Scientist: The target is a VapC toxin family PIN domain ribonuclease from Burkholderiales: MTALPAFVIDTNWLLDLWVFDDPHAQPVRAALESGQLRWLATPAMRDEFLRVLGYPAVAKRLQALARTPLAVLAEFESRVEWAPVAPRAPVRCADPDDQCFIDLALQQRATLLSKDKAVLACRKRLQALGIAVQPHWP

The starting design is a 65-residue minibinder: HKELRELAKEIDRFTRKNRPKKILFRAFLFNGGEVDDEMKETFSPEQIELMHKYYNLEQEIKRQQ

Computed backbone of the complex, before any changes:
Amino acid sequence: MTALPAFVIDTNWLLDLWVFDDPHAQPVRAALESGQLRWLATPAMRDEFLRVLGYPAVAKRLQALARTPLAVLAEFESRVEWAPVAPRAPVRCADPDDQCFIDLALQQRATLLSKDKAVLACRKRLQALGIAVQPHWP
Amino acid sequence: HKELRELAKEIDRFTRKNRPKKILFRAFLFNGGEVDDEMKETFSPEQIELMHKYYNLEQEIKRQQ
């Protein structure tokens, strides 16, 4: 029995995946569609994603792609493995909105996929605790 | 392009610890430098001016390449 790698993916990466349709996100999309990774998230992270999808500037982009916020959210929900809120990690992120991604990654021993500068600033401390932080799919 | 990097540092000072500002700045750039009412409520006029300077310089550099 081989365990699939577990990932925690921050909100900005989700925007690259489904809103900005960034080509660098295609390997992650392919892995999710083929079942090659476990994507972990909490309900609070889903709620934040829904709020972000409702920003007028983001919704305008989605409309240009002939997509709706609800359709994007449904796609997110169909791929996520739900996890409970994790206790606060001893590694603090300068951006409090990103702390929950670090907390979950440490609790679940998952790789944290993030390009956010505040999260990347924590990379060495997280690596010392055995958690990889990667800006792109390996 | 040194000037673009300096503008990026100034913008980072008010976006790096504020996820709504980070996301709205990315959307601002992607939507062609357009400012909506939510951005006016989120960013100060001075911050919006910096965002326009960054966008305009980025577009000028792209035209030269």
């Amino acid at each position: 029995m081989t365990a699939l790698p577990a990932f925690v993916i921050d909100t900005n990466w989700l925007l690259d995946l489904w809103v900005f349709d960034d080509p660098h996100a295609q390997p992650v999309r392919a892995a999710l569609e083929s079942g090659q990774l476990r994507w972990l998230a909490t309900p609070a992270m889903r709620d934040e994603f829904l709020r972000v999808l409702g920003y007028p500037a983001v919704a305008k982009r989605l409309q240009a792609l002939a997509r709706t916020p609800l359709a994007v959210l449904a796609e997110f929900e169909s791929r996520v493995e739900w996890a409970p809120v994790a206790p606060r990690a001893p590694v603090r992120c300068a951006d409090p909105d990103d702390q929950c991604f670090i907390d979950l990654a440490l609790q679940q021993r998952a790789t944290l996929l993030s390009k956010d500068k505040a999260v990347l600033a924590c990379r060495k401390r997280l690596q010392a605790l055995g958690i990889a932080v990667q800006p792109h799919w390996p | 392009h040194k000037e673009l990097r300096e503008l990026a540092k100034e913008i980072d000072r008010f976006t790096r610890k504020n996820r709504p500002k980070k996301i709205l700045f990315r959307a601002f750039l992607f939507n062609g430098g357009e400012v909506d009412d939510e951005m006016k409520e989120t960013f100060s006029p001075e911050q919006i001016e910096l965002m326009h300077k960054y966008y305009n310089l980025e577009q000028e550099i792209k035209r030269q390449q």

Where do they meet?

Colleague: The binder's second helix lies across an acidic patch, including target Glu48, Asp97 and Asp98, and a more hydrophobic surface around target Leu15, Phe20, Val52 and Tyr55. The structures, like every gain, loss or tie in binding, are computational estimates rather than measurements.

Scientist: Binder Ile23, in that helix, rests against target Leu15, Val52 and Tyr55. Does I23Q give the target a stronger partner?

Colleague: No, a weaker one is predicted, so Ile23 stays. The variant has no reliable pose, but a polar amide probably suits this greasy patch poorly.

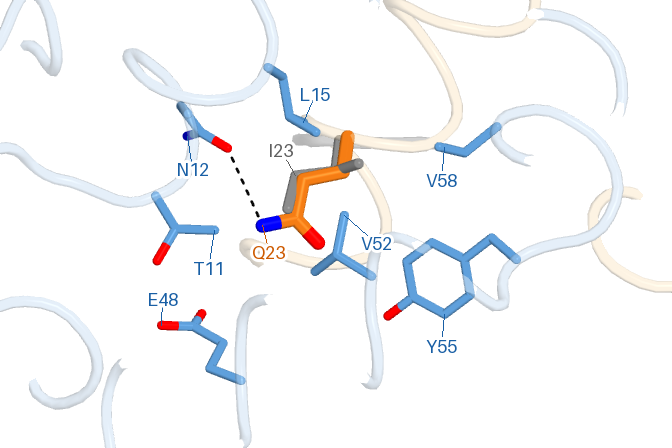
I23Q, with the old side chain gray, the new one orange, and target residues including Leu15, Val52 and Tyr55 blue. The close-ups each come from a single predicted structure, whose polar contacts are dashed; the description keeps to bonds found in a majority of the models.

Scientist: Binder loop residue Asp36 grazes target Pro56 and Ala57, while Glu38, in the binder's third helix, lies against target Tyr55 and Pro56. How does D36Y/E38W change binding?

Colleague: It leaves predicted binding about as is, and is not kept. The binder sits differently, with both new rings against target Phe20 and the tryptophan also reaching target Ala57, Lys60 and Arg61. The new packing may merely replace the old.

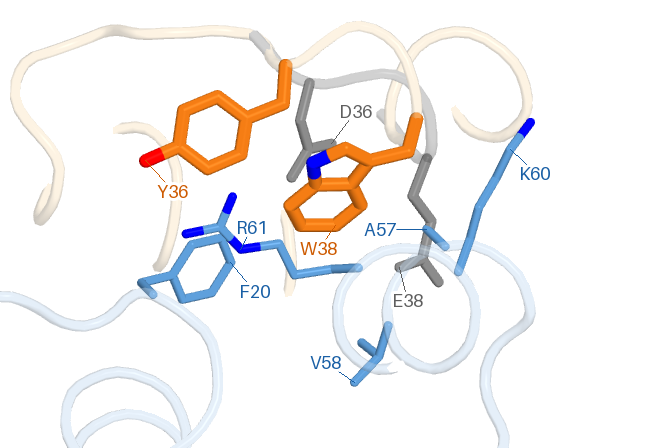
D36Y/E38W near target Phe20, Ala57, Lys60 and Arg61, with the old binder laid onto the new pose.

Scientist: Phe30, in the binder's second helix, touches target Phe20. Is F30A predicted to be an improvement?

Colleague: Yes, a large one, making this the best design so far. The alanine meets both Phe20 and Arg61 of the target, although binder Glu38 loses its packing against target Tyr55. A small side chain probably lets the helix settle where the ring crowds it.

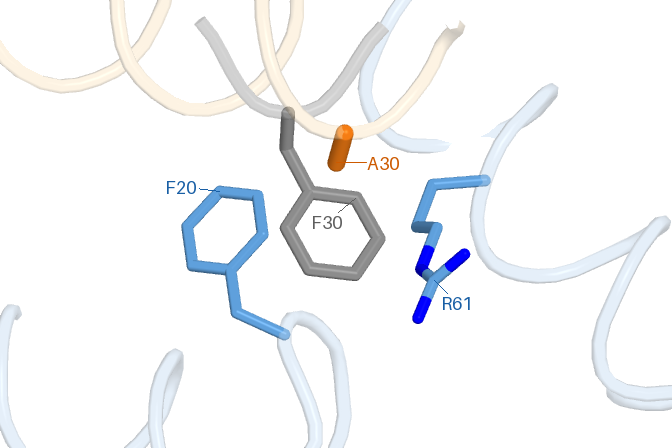
F30A beside target Phe20 and Arg61.

Scientist: Next door, binder Asn31 hydrogen-bonds to the backbone of target Ala57 and leans on target Lys60. With Ala30 in place, what does N31W do to binding?

Colleague: It greatly weakens predicted binding, so Asn31 stays. The tryptophan lies against target Lys60, Arg61 and Ala64, and binder Asp36 gains a salt bridge to that lysine. But the backbone hydrogen bond goes, as does packing by binder Arg19, Ile23 and Leu24 against target Thr11, Val52 and Tyr55, respectively. The bulky ring seems to unseat the helix.

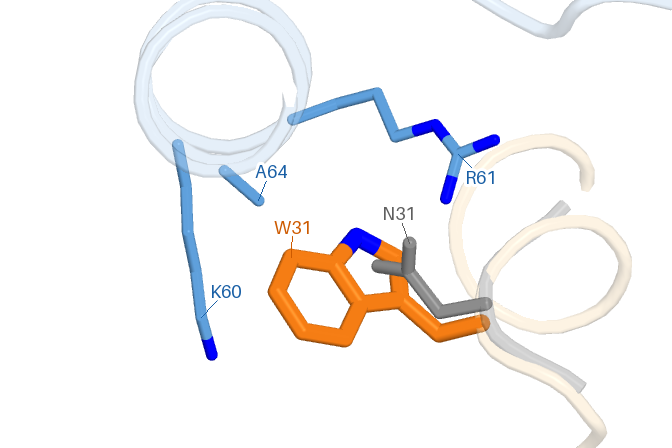
N31W near target Lys60, Arg61 and Ala64, with the old binder laid onto the new pose.

Scientist: Binder Arg19, early in the second helix, forms salt bridges with target Glu48 and Asp98 and hydrogen bonds with target Thr11 and the Asp97 backbone. Binder Ala30 touches target Phe20 and Arg61. Does R19K/A30F make a stronger partner?

Colleague: No, a far weaker one is predicted, and it is set aside. The lysine keeps the salt bridges and backbone bond but loses target Thr11, while binder Asp12 pairs with target Lys117. The phenylalanine has the same neighbours as the alanine. Given the F30A result, the restored bulk is the likely cause.

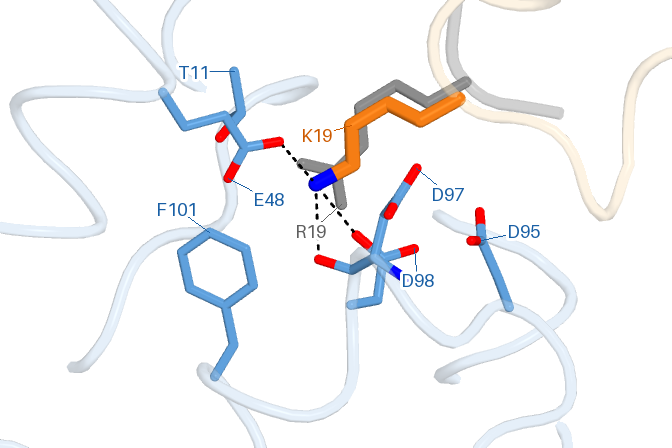
R19K among target Thr11, Glu48, Asp97 and Asp98.

Scientist: Binder Ala27, midway along that helix, sits against target Phe20 and Ala57. How does A27E change binding?

Colleague: It sharply erodes predicted binding, so Ala27 stays. No trustworthy pose emerges, but a longer, charged side chain presumably fits badly in this snug, nonpolar spot.

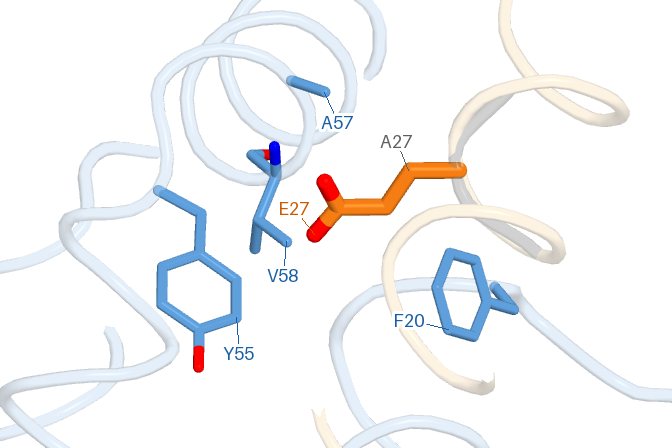
A27E laid onto the earlier design's pose, near target Phe20, Tyr55, Ala57 and Val58.

Scientist: R19N/I23M changes both the binder's arginine at the acidic patch and its isoleucine on target Leu15, Val52 and Tyr55. Is it a predicted improvement?

Colleague: No, a large step backward, and neither mutation is kept. The pose shifts: the asparagine only brushes target Tyr55, and the methionine meets target Leu15, Phe20, Tyr55 and Val58. Binder Lys17 picks up salt bridges to target Asp95 and Asp98, but binder Lys22, Leu24 and Ala27 lose contacts. Removing the arginine's charge plausibly hurts, though the two effects cannot be separated.

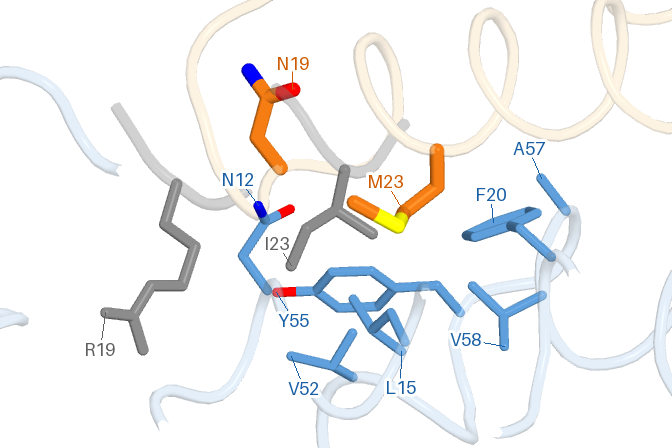
R19N/I23M with target Leu15, Phe20, Val52, Tyr55 and Val58.

Scientist: Binder Asp36 only skims target Pro56 and Ala57 from its loop. What does D36H do to binding?

Colleague: It greatly weakens predicted binding, so Asp36 stays. The variant cannot be placed with confidence, and the aspartate's faint contacts do not explain the loss.

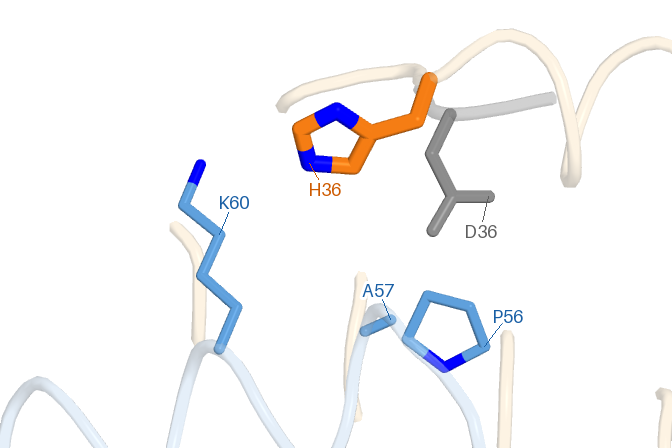
D36H near target Pro56, Ala57 and Lys60.

Scientist: R19K/P45K replaces the binder's arginine at target Glu48 and Asp98, plus a fourth-helix proline with no lasting target contact. Is this a stronger partner than the best design so far?

Colleague: No, an equivalent one is predicted, and it is not kept. Binder Lys19 holds those salt bridges without the arginine's hydrogen bonds, binder Lys45 finds no steady partner, and binder Asp12 pairs with target Lys117. This suggests that positive charge is the main need at position 19, and that A30F drives the loss in R19K/A30F.

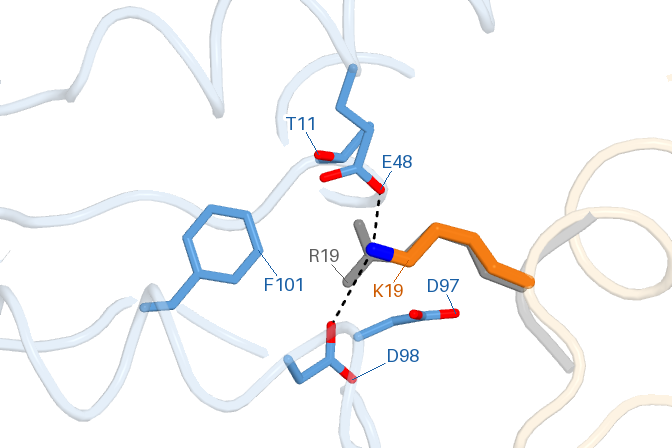
R19K with target Thr11, Glu48, Asp97, Asp98 and Phe101.

Scientist: Binder loop residue Lys17 lightly touches target Ala94 and Asp95, and Pro20, in the binder's second helix, grazes target Tyr55 and Asp97. How does K17Y/P20T change binding?

Colleague: It boosts predicted binding, and both mutations join Ala30 in the best design so far. The tyrosine rests on target Ala94 and Ala118, while the threonine packs against target Tyr55 and hydrogen-bonds to it. Binder Asp12 again pairs with target Lys117. Turning glancing contacts into close ones probably helps, but neither mutation can take the credit alone.

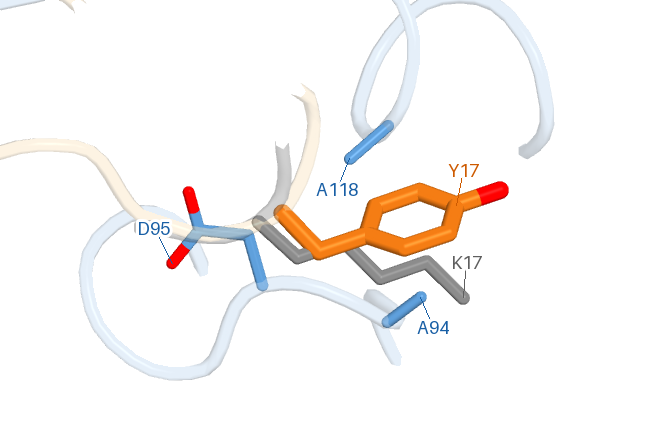
K17Y beside target Ala94, Asp95 and Ala118.

Scientist: Binder Ser44 sits in a loop with no steady target contact. Is S44T predicted to improve on that design?

Colleague: No, it is roughly equal, so Ser44 stays. The threonine does not engage the target either, which likely explains the tie.

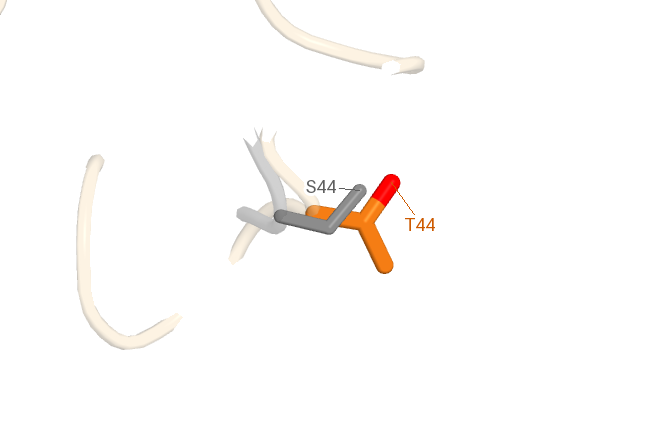
S44T, with no target residue close enough to be drawn.

Scientist: Binder Glu38 now only brushes target Tyr55 and Pro56. What does E38Q do to binding?

Colleague: It strengthens predicted binding and is carried into the best design so far. The glutamine packs against target Tyr55. A neutral amide probably lies beside that ring more easily than a carboxylate, which is costly to strip of water.

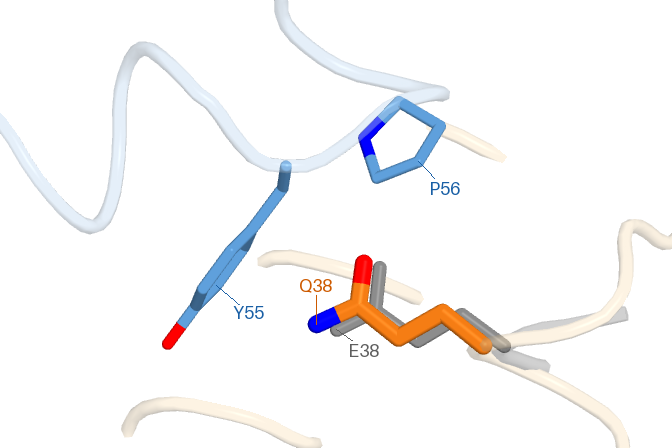
E38Q beside target Tyr55 and Pro56.

Scientist: With binder Gln38 resting on target Tyr55, does Q38M make a stronger partner?

Colleague: No, a comparable one is expected, so Gln38 stays. Methionine touches the same ring, suggesting that a long, flexible, neutral side chain matters more than the amide itself.

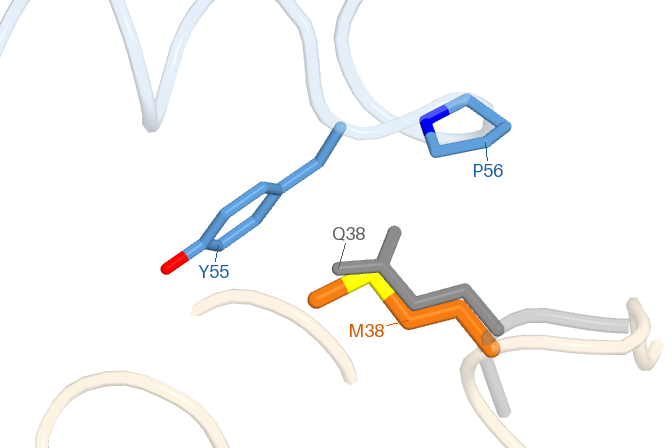
Q38M beside target Tyr55 and Pro56.

Scientist: Binder loop residue Asn18 just reaches target Asp95. How does N18S change binding?

Colleague: It leaves computed binding much as is, and is not adopted. The serine makes the same marginal contact, so little seems to depend on it.

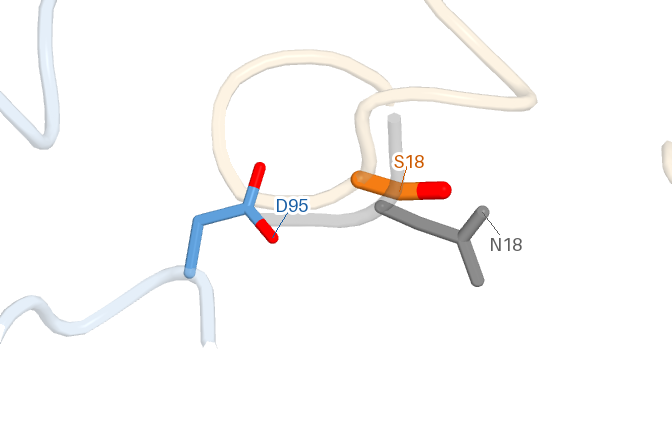
N18S near target Asp95.

Scientist: Ala8 and Arg13, in the binder's first helix, have no stable contact with the target. Is A8M/R13K a predicted improvement?

Colleague: No, it is about level, and neither mutation is kept. Both replacements also lack steady target contacts, presumably leaving the interface undisturbed.

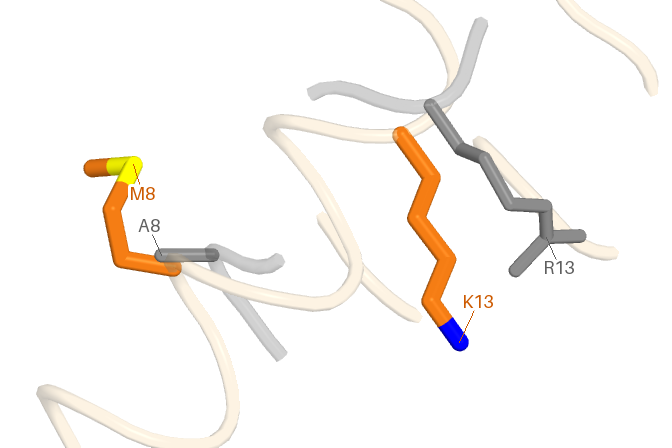
A8M/R13K, with no target residue near enough to be drawn.

Scientist: Back at binder Gln38, against target Tyr55, what does Q38I do to binding?

Colleague: It weakens predicted binding, so the glutamine remains. Isoleucine rests on target Pro56 instead. Shorter and branched near the backbone, it probably cannot reach the tyrosine as glutamine and methionine do.

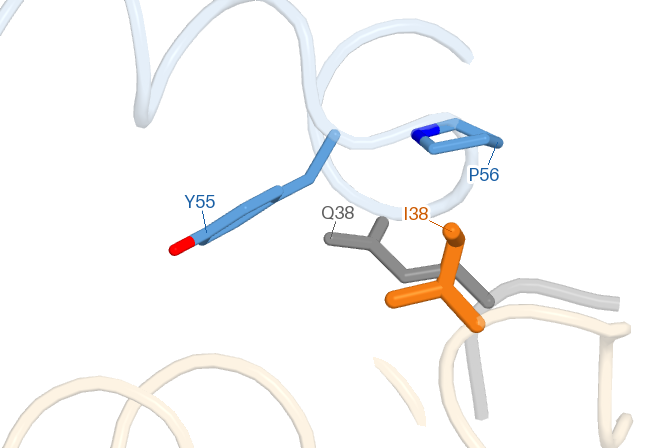
Q38I beside target Tyr55 and Pro56.

Scientist: Binder Thr20 hydrogen-bonds to target Tyr55, and binder loop residue Glu34 forms a salt bridge with target Lys60. Does T20D/E34D make a stronger partner?

Colleague: No, an equivalent one is predicted, and it is not kept. The aspartates preserve both interactions, which may explain the tie. Binder Asp20 and Arg19 do come near like charges, target Asp97 and Arg51 respectively, and binder Arg19 loses its hold on target Thr11 and the Asp97 backbone, with no evident net cost.

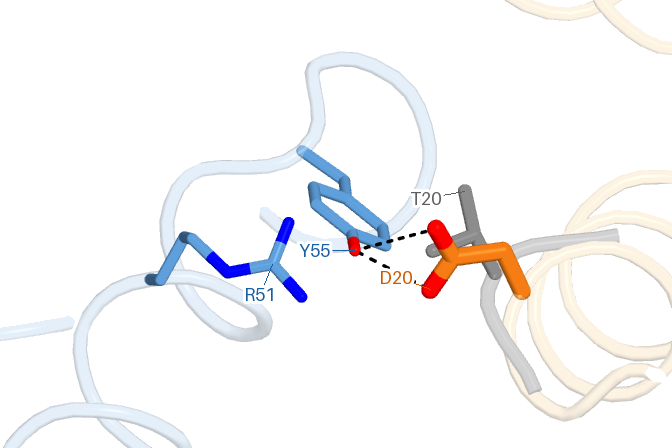
T20D near target Arg51 and Tyr55.

Scientist: Which design is best overall?

Colleague: The one carrying K17Y/P20T/F30A/E38Q, which has a confidently modelled interface and is predicted to bind far better than the start: HKELRELAKEIDRFTRYNRTKKILFRAFLANGGEVDDQMKETFSPEQIELMHKYYNLEQEIKRQQ

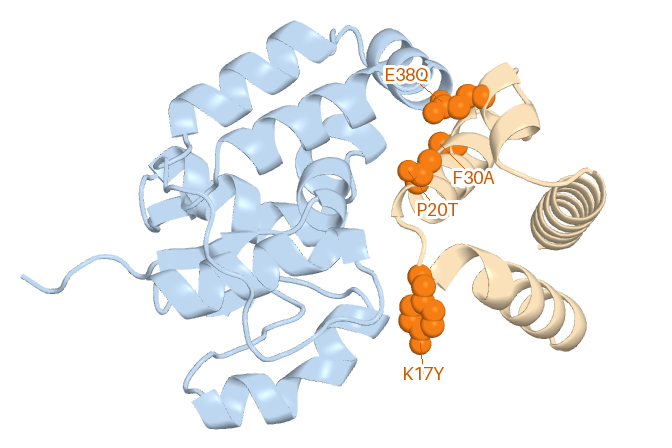
The whole final complex, with the target pale blue, the binder pale orange and the side chains that differ from the start as orange spheres.

Scientist: What does this target want from a binder?

Colleague: The predictions favor a closely seated helix with a positive charge at binder position 19, arginine or apparently lysine, facing target Glu48 and Asp98. Binder Lys22 and Arg26, which no variant changes, add salt bridges to target aspartates. Along the rest of the helix, the preference is for hydrophobic isoleucine at 23, small alanines at 27 and 30, and asparagine at 31 to bond with the target backbone.

Around that core, they favor binder Tyr17 and Thr20 as a pair, and a long, neutral glutamine or methionine at 38 against target Tyr55. They disfavor glutamine at 23, glutamate at 27, bulky rings at 30 or 31, histidine at 36, isoleucine at 38 and the R19N/I23M combination. Mutations away from the interface make little predicted difference.